# Substitutions in a nanobody designed against HigA

The target was the bacterial killer suppression protein HigA.

Target sequence: MAVELTFKTKKLEKCASNFRRCQREMGLVRAQRFHRRLSDLFHASSLDDLQHLPGHFHELVGTRKGQWSCDLDQPYRLIFEPIDSAGRPIIVVVEIVDYH

Starting nanobody, numbered sequentially along the chain: QVQLQESGGGLVQAGDSLRLSCAASGRTFDVFHMGWFRQAPGKEREFVAGINVIVATTHYADFVKGRFTISRDNVKNTVYLQMNSLKPEDTAVYYCAASLSPDDYWEPEDFDYWGQGTQVTVSS

Folding the sequences together gives this model.
Amino acid sequence: MAVELTFKTKKLEKCASNFRRCQREMGLVRAQRFHRRLSDLFHASSLDDLQHLPGHFHELVGTRKGQWSCDLDQPYRLIFEPIDSAGRPIIVVVEIVDYH
Amino acid sequence: QVQLQESGGGLVQAGDSLRLSCAASGRTFDVFHMGWFRQAPGKEREFVAGINVIVATTHYADFVKGRFTISRDNVKNTVYLQMNSLKPEDTAVYYCAASLSPDDYWEPEDFDYWGQGTQVTVSS
Repeated sequence: MAVELTFKTKKLEKCASNFRRCQREMGLVRAQRFHRRLSDLFHASSLDDLQHLPGHFHELVGTRKGQWSCDLDQPYRLIFEPIDSAGRPIIVVVEIVDYH
Repeated sequence: QVQLQESGGGLVQAGDSLRLSCAASGRTFDVFHMGWFRQAPGKEREFVAGINVIVATTHYADFVKGRFTISRDNVKNTVYLQMNSLKPEDTAVYYCAASLSPDDYWEPEDFDYWGQGTQVTVSS
């Protein structure tokens, strides 16, 4: 069953909806990676399945418990979190962060 | 590696509605866009409507003017074209197409896979 993607900010939503806008906002390489990751999330059968894909998908710990990370272009990461919504698989795309 | 199968075409009268369906199979996880094009005899294939299958953002040709609506059903890997207020000039073979690029270009050369087409004929 396909995952519903939602976006924490309008900036992320606009980038997801318009590739050329995304490219202007974050550059070609990051935009391509961002869209690839959105497709990976959309098609995932489970969060465990993501571990077998390129991009170092993993659940975060500590203060970010419940959130997940995957790679964009170095050093950028995409942060997302699954939401338990009574049988509707929803992932919130939270932010892109610069991890040094 | 993606196969597309259209259905739902037919002969109708002006003002009627039809719903076209396009079922995608094969390696569908690489598809970013699906769309509908049409071709009348002696004319070039033209864009009708498209959808980003990941986030459901839609795009329409100017001649559609709100008469047609594209949508998706991701459980079945299917997109639909709901065509309302049909006119004789909508008569054409309607083709489903799929693109492996996230970029929003809606020209025939930007699409990688095509269905066989389904005839829509609108009589006056």

All structures and outcomes described here were computed predictions, and none was measured in an experiment.

## 1. F32L

The substitution F32L, in the nanobody's CDR1 loop, ranked far worse than the starting design, which remained the running best. Phe32 had rested against His35, Arg36 and Ser39 on a target helix. With leucine there, the nanobody could not be placed reliably on the target. Leucine is hydrophobic but lacks a broad, flat ring, so hydrophobicity alone was probably not enough for this surface.

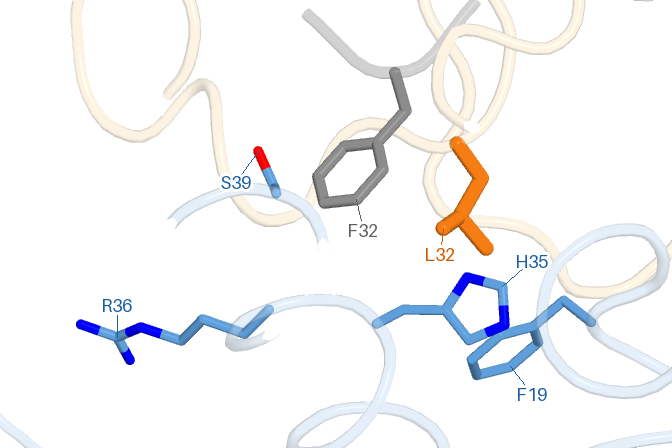
F32L, with the old side chain in gray, the new one in orange, and target residues Phe19, His35, Arg36 and Ser39 in blue. Here and below, any dashes link polar atoms that lie close in one sampled model; the description keeps to bonds found in a majority of the models.

## 2. F29Q

With F29Q in CDR1, the design ranked better and became the running best. Phe29 had lain against the target's His43 while its backbone formed hydrogen bonds to target Arg36 and Ser39. Gln29 kept all of these contacts, so they did not explain the gain. One possibility is that a polar amide suited a partly exposed spot beside a histidine better than a phenyl ring did.

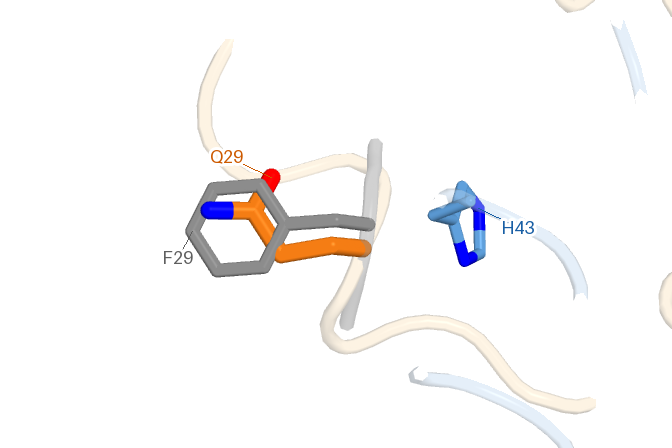
F29Q beside the target's His43.

## 3. D30S

D30S ranked about the same as the running best and was not kept. In the starting design, Asp30 of CDR1 had formed a salt bridge with the target's Arg36, but after F29Q it only grazed that residue. Ser30 made no lasting contact with the target. The negative charge therefore seemed to contribute little by this stage, even with an arginine nearby.

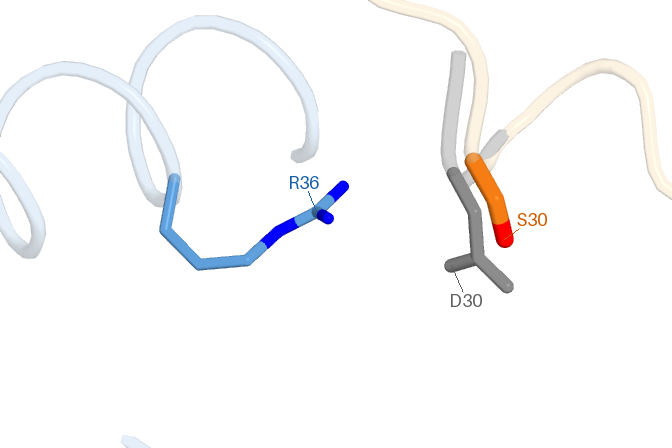
D30S shown with target residue Arg36.

## 4. I54L/T57S/Y105R

Combining I54L and T57S in CDR2 with Y105R in CDR3 gave a design that ranked worse. Leu54 met the same target residues as Ile54, namely Leu38, Ser39 and Phe42, and Ser57 brushed target Ser17 as lightly as Thr57 had. The binder's Val55 gained contacts with target Phe7 and Ser17.

The clearest chemical change was at binder position 105, where tyrosine had leaned against the target's Arg20 and arginine now brought a second positive charge close to it. Repulsion was a plausible cause of the decline, although the three substitutions were not separated.

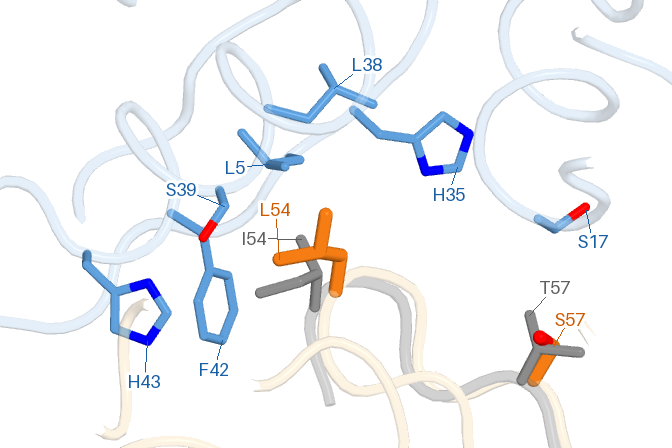
I54L and T57S with target residues including Ser17, Leu38, Ser39 and Phe42.

## 5. D30F/F32S

The CDR1 pair D30F/F32S ranked far worse than the running best. No dependable binding arrangement emerged, so there were no new contacts to inspect. Asp30 had hardly reached the target's Arg36, whereas Phe32 had covered target His35, Arg36 and Ser39. Exchanging that ring for a small polar serine was the likelier problem, given trial 1, but the added bulk at position 30 could also have mattered.

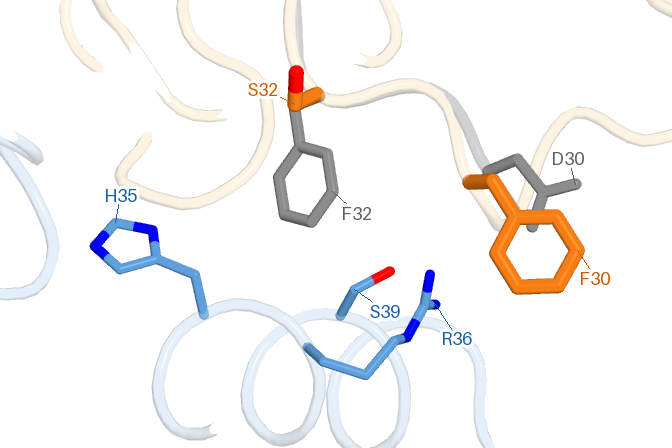
D30F/F32S laid onto the earlier design's pose, with target His35, Arg36 and Ser39.

## 6. F32Y

F32Y ranked far worse, leaving the running best unchanged. Tyrosine retains the ring that Phe32 had set against the target's His35, Arg36 and Ser39, yet the prediction no longer settled on a trustworthy complex. The added hydroxyl needs both room and a hydrogen-bonding partner or water. It may have been poorly accommodated with the surrounding loops as they were in this design.

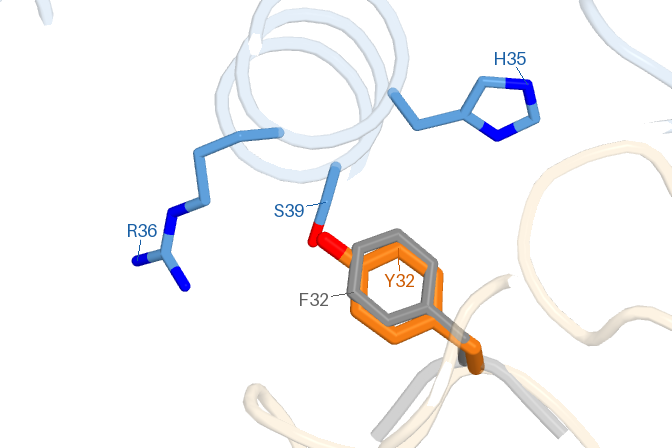
F32Y next to His35, Arg36 and Ser39 of the target.

## 7. Q29L

When Q29L was tried, the design ranked far worse. Gln29 had contacted the target's His43 and made backbone hydrogen bonds to target Arg36 and Ser39, while the leucine variant had no reliable placement. Lost polarity could not be the whole explanation, because phenylalanine had been tolerated here. Shape may have counted, since an amide and a phenyl ring both end in a flat group and leucine ends in a fork of methyl groups.

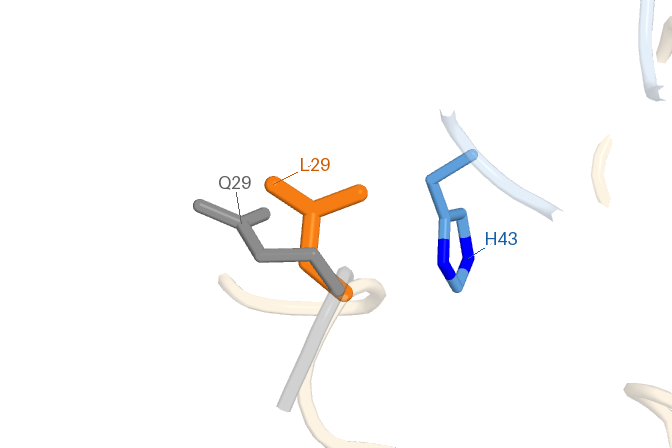
Q29L alongside target His43.

## 8. I54H

The CDR2 substitution I54H ranked far worse than the running best. Ile54 had nestled against Leu38, Ser39 and Phe42, a largely hydrophobic patch on the target helix. With histidine, the position of the nanobody became uncertain. A rigid, polar imidazole was probably a poor replacement for an aliphatic side chain, because burying its nitrogens without hydrogen-bonding partners is costly.

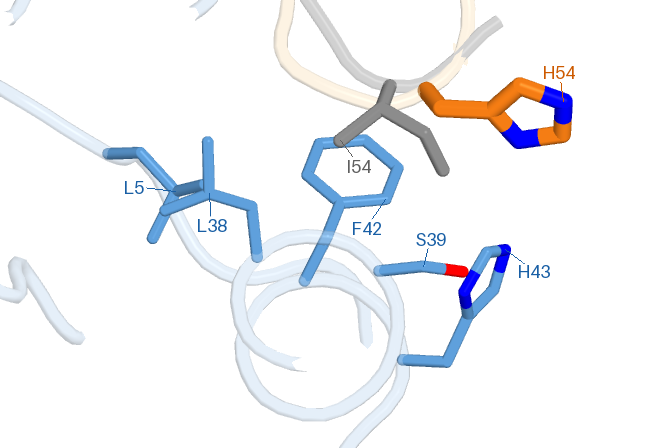
I54H among target residues Leu5, Leu38, Ser39, Phe42 and His43.

## 9. F32L/Y105M

Together, F32L and Y105M ranked far worse. They removed the binder's Phe32 ring from target His35, Arg36 and Ser39 and its Tyr105 ring from target Arg20, and no credible complex was predicted. F32L alone had been enough for a large drop in trial 1, so this result said little about methionine at position 105, except that it did not compensate.

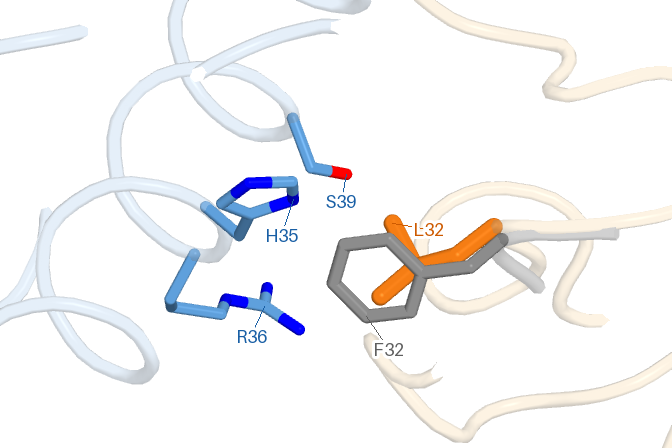
F32L with the target's His35, Arg36 and Ser39.

## 10. I54N/T57V/Y105E

The triple substitution I54N/T57V/Y105E ranked far worse. In the running best, Ile54 had sat against target Leu38, Ser39 and Phe42, Thr57 had skimmed target Ser17, and Tyr105 had met target Arg20. Glutamate could in principle pair with that arginine, but the variant's placement was too uncertain to show it. Putting polar asparagine on the hydrophobic patch was a reasonable suspect, in line with I54H, though its effect was not isolated.

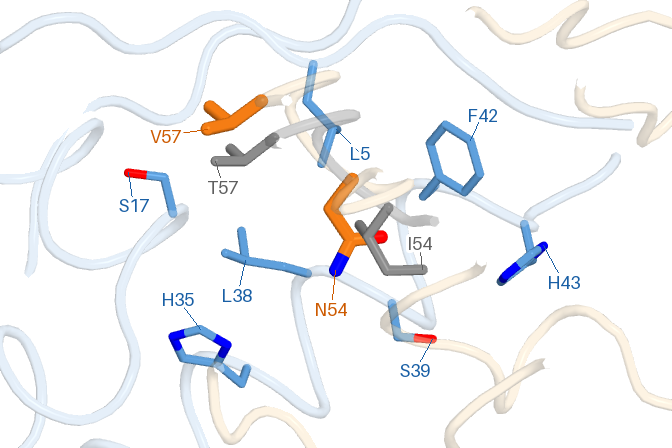
I54N and T57V, with Ser17, Leu38, Ser39 and Phe42 among the target residues drawn.

## 11. D30Y/V55Y

A design carrying D30Y/V55Y ranked far worse and was set aside. Asp30 had made only glancing contact with the target's Arg36, and Val55 in CDR2 had fitted against the target's Ala16. The variant yielded no well-defined interface. A tyrosine may have been too large for the space that valine occupied, but either substitution could have contributed.

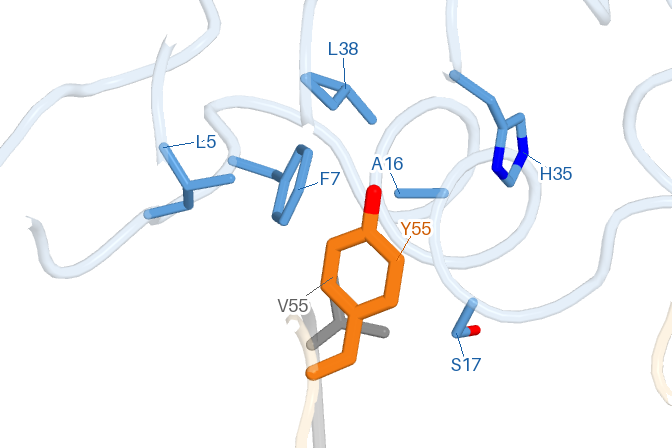
V55Y with target residues including Phe7, Ala16 and Ser17.

## 12. T28E/F32S/I54L

T28E/F32S/I54L also ranked far worse than the running best. Thr28 of CDR1 had been at the fringe of the interface, just reaching target His43, while the binder's Phe32 and Ile54 had covered the target helix between His35 and Phe42. The new contacts could not be established. Loss of the ring at position 32 fitted the earlier results, although I54L had also appeared in a design that ranked worse, and T28E was not tried alone.

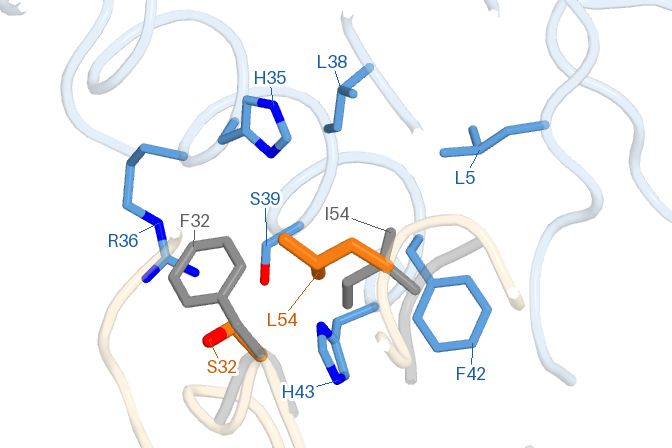
I54L and F32S laid onto the earlier design's pose, with target residues including His35, Arg36, Leu38, Ser39 and Phe42.

## 13. D30S/T57A

D30S/T57A ranked better, and both substitutions joined F29Q in the running best. Ser30 gave up the faint contact of Asp30 with target Arg36. Ala57 settled against the target's Ser17, which the larger threonine had only brushed. Elsewhere, binder Val55 gained contact with target Phe7 and binder Asp104 with target Phe19, while the backbone of binder Gln29 lost its hydrogen bond to target Ser39.

Because D30S alone had left the same design about level in trial 3, the gain pointed to T57A, by itself or in concert with Ser30. The smaller side chain may have let CDR2 sit closer to the target.

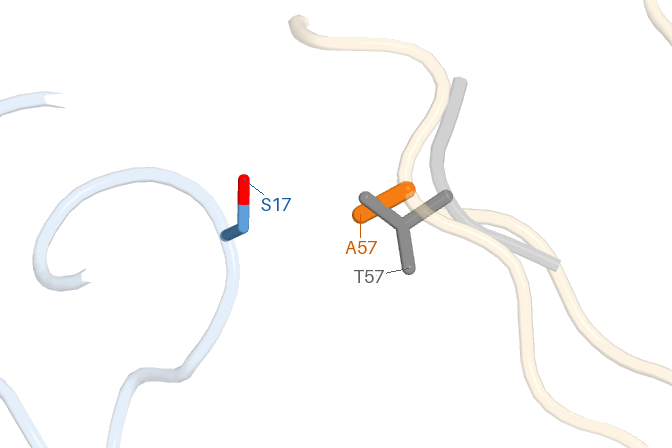
T57A beside the target's Ser17.

## 14. T28Y/F32A/D103R

Against the new running best, T28Y/F32A/D103R ranked far worse. Thr28 had scarcely reached target His43, Phe32 had lain across target His35, Arg36 and Ser39, and Asp103 in CDR3 had rested on target Phe19. No reliable complex was obtained for the variant. Alanine removed the ring at position 32, and D103R reversed a charge that had paired with the target's Arg20 in the starting design. Both were plausible liabilities, but their shares and that of T28Y remained unknown.

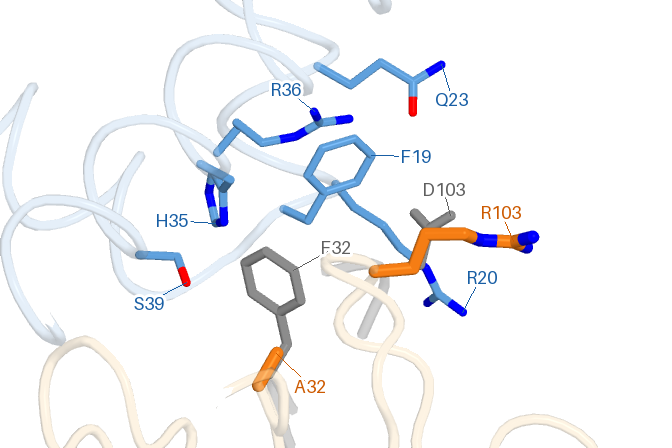
F32A and D103R with target residues including Phe19, Arg20, His35, Arg36 and Ser39.

## 15. F32Y

Tried on the design that now carried Ser30 and Ala57, F32Y again ranked far worse. This time the contacts could be read. Tyr32 kept only the target's Ser39, losing the contacts that phenylalanine had made with target His35 and Arg36. In CDR3, Asp104 lost both its packing against target Phe19 and its hydrogen bond to that residue's backbone. This suggested that making room for the hydroxyl in CDR1 disturbed the fit of another loop.

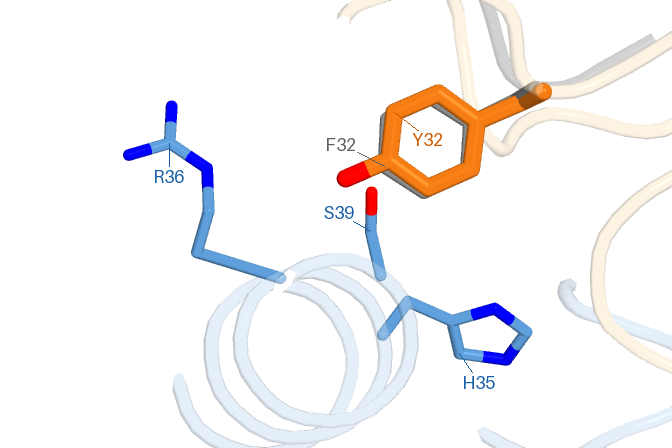
F32Y shown with target residues His35, Arg36 and Ser39.

## 16. N52T

N52T, in CDR2, ranked far worse and was not carried forward. Asn52 had made only marginal contact with the target's Ala16, yet the threonine variant could not be positioned with any certainty. So slight a contact did not explain so large a drop. Asparagine may have supported the shape of the loop bearing Ile54 and Val55 in a way that beta-branched threonine could not.

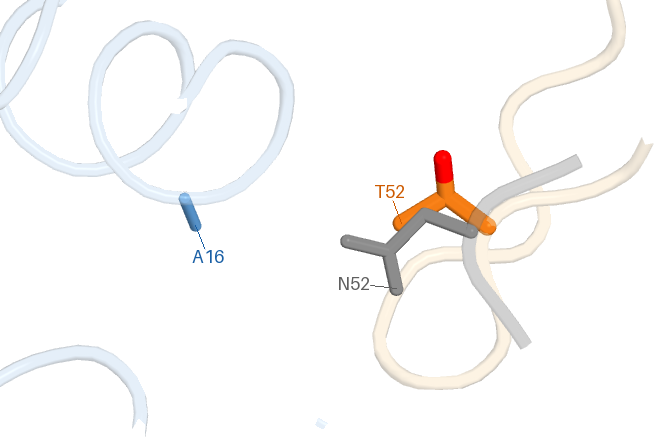
N52T near target Ala16.

## 17. F32Y/D104N/Y105S

The combination F32Y/D104N/Y105S ranked better and became the running best. Tyr32 lay against the target's His35 and Ser39, without the contact Phe32 had made with target Arg36. In CDR3, Asp104 had touched target Asn18 and Phe19 and hydrogen-bonded to the Phe19 backbone, and Tyr105 had leaned on target Arg20. Neither Asn104 nor Ser105 held a persistent contact. Instead, the binder's Asp103 came up against Arg20 and formed a salt bridge, a pairing also seen in the starting design.

Since F32Y alone had ranked far worse on the same background, its effect evidently depended on one or both CDR3 substitutions. Removing a bulky ring and a neighbouring negative charge may have freed Asp103 to engage Arg20 in an arrangement that also suited Tyr32. The trial did not show whether tyrosine was preferable to phenylalanine in this setting.

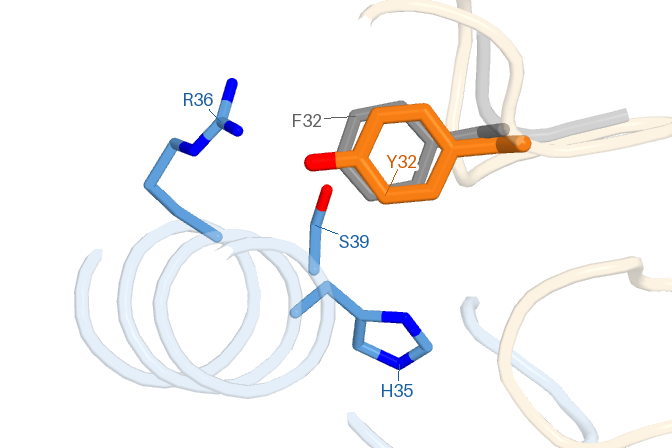
F32Y alongside the target's His35, Arg36 and Ser39.

## The final design and what the predictions favored

The best design overall came from trial 17. It carried F29Q/D30S/F32Y/T57A/D104N/Y105S and ranked far better than the start, and its interface was predicted with confidence.

Final sequence: QVQLQESGGGLVQAGDSLRLSCAASGRTQSVYHMGWFRQAPGKEREFVAGINVIVAATHYADFVKGRFTISRDNVKNTVYLQMNSLKPEDTAVYYCAASLSPDNSWEPEDFDYWGQGTQVTVSS

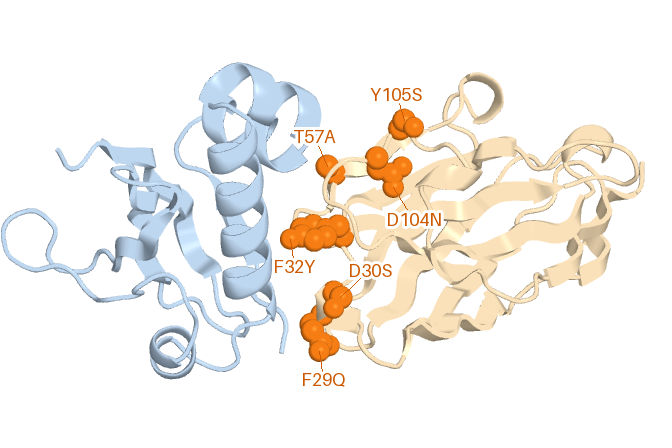
The whole final complex, with the target in pale blue, the binder in pale orange and the side chains that differ from the start as orange spheres.

Along the target helix from His35 to His43, the predictions favored an aromatic ring at binder position 32, against His35 and Ser39, and an aliphatic side chain at position 54, where isoleucine covered Leu38, Ser39 and Phe42. Glutamine was the best of the residues tried at position 29, beside target His43, and the nanobody's framework residue Arg72 added contact with target Phe42.

On the neighbouring surface, the favored CDR2 side chains were compact, with Val55 against target Phe7 and Ala16, and Ala57 against target Ser17. In CDR3, Pro102 lay against target Phe19 and His35, and acidic Asp103 touched Phe19 and paired with target Arg20. Binder positions 30, 104 and 105 needed no steady contact in the final design.

The predictions argued against leucine at binder position 29, threonine at 52, histidine at 54, and the loss of the ring at 32. With less certainty, because the evidence came from combined substitutions, they also disfavored asparagine at 54, a bulky ring at 55, and positive charge at 103 or 105 near the target's Arg20. Phenylalanine was the more dependable ring at position 32, and tyrosine was favored there only in the company of D104N/Y105S.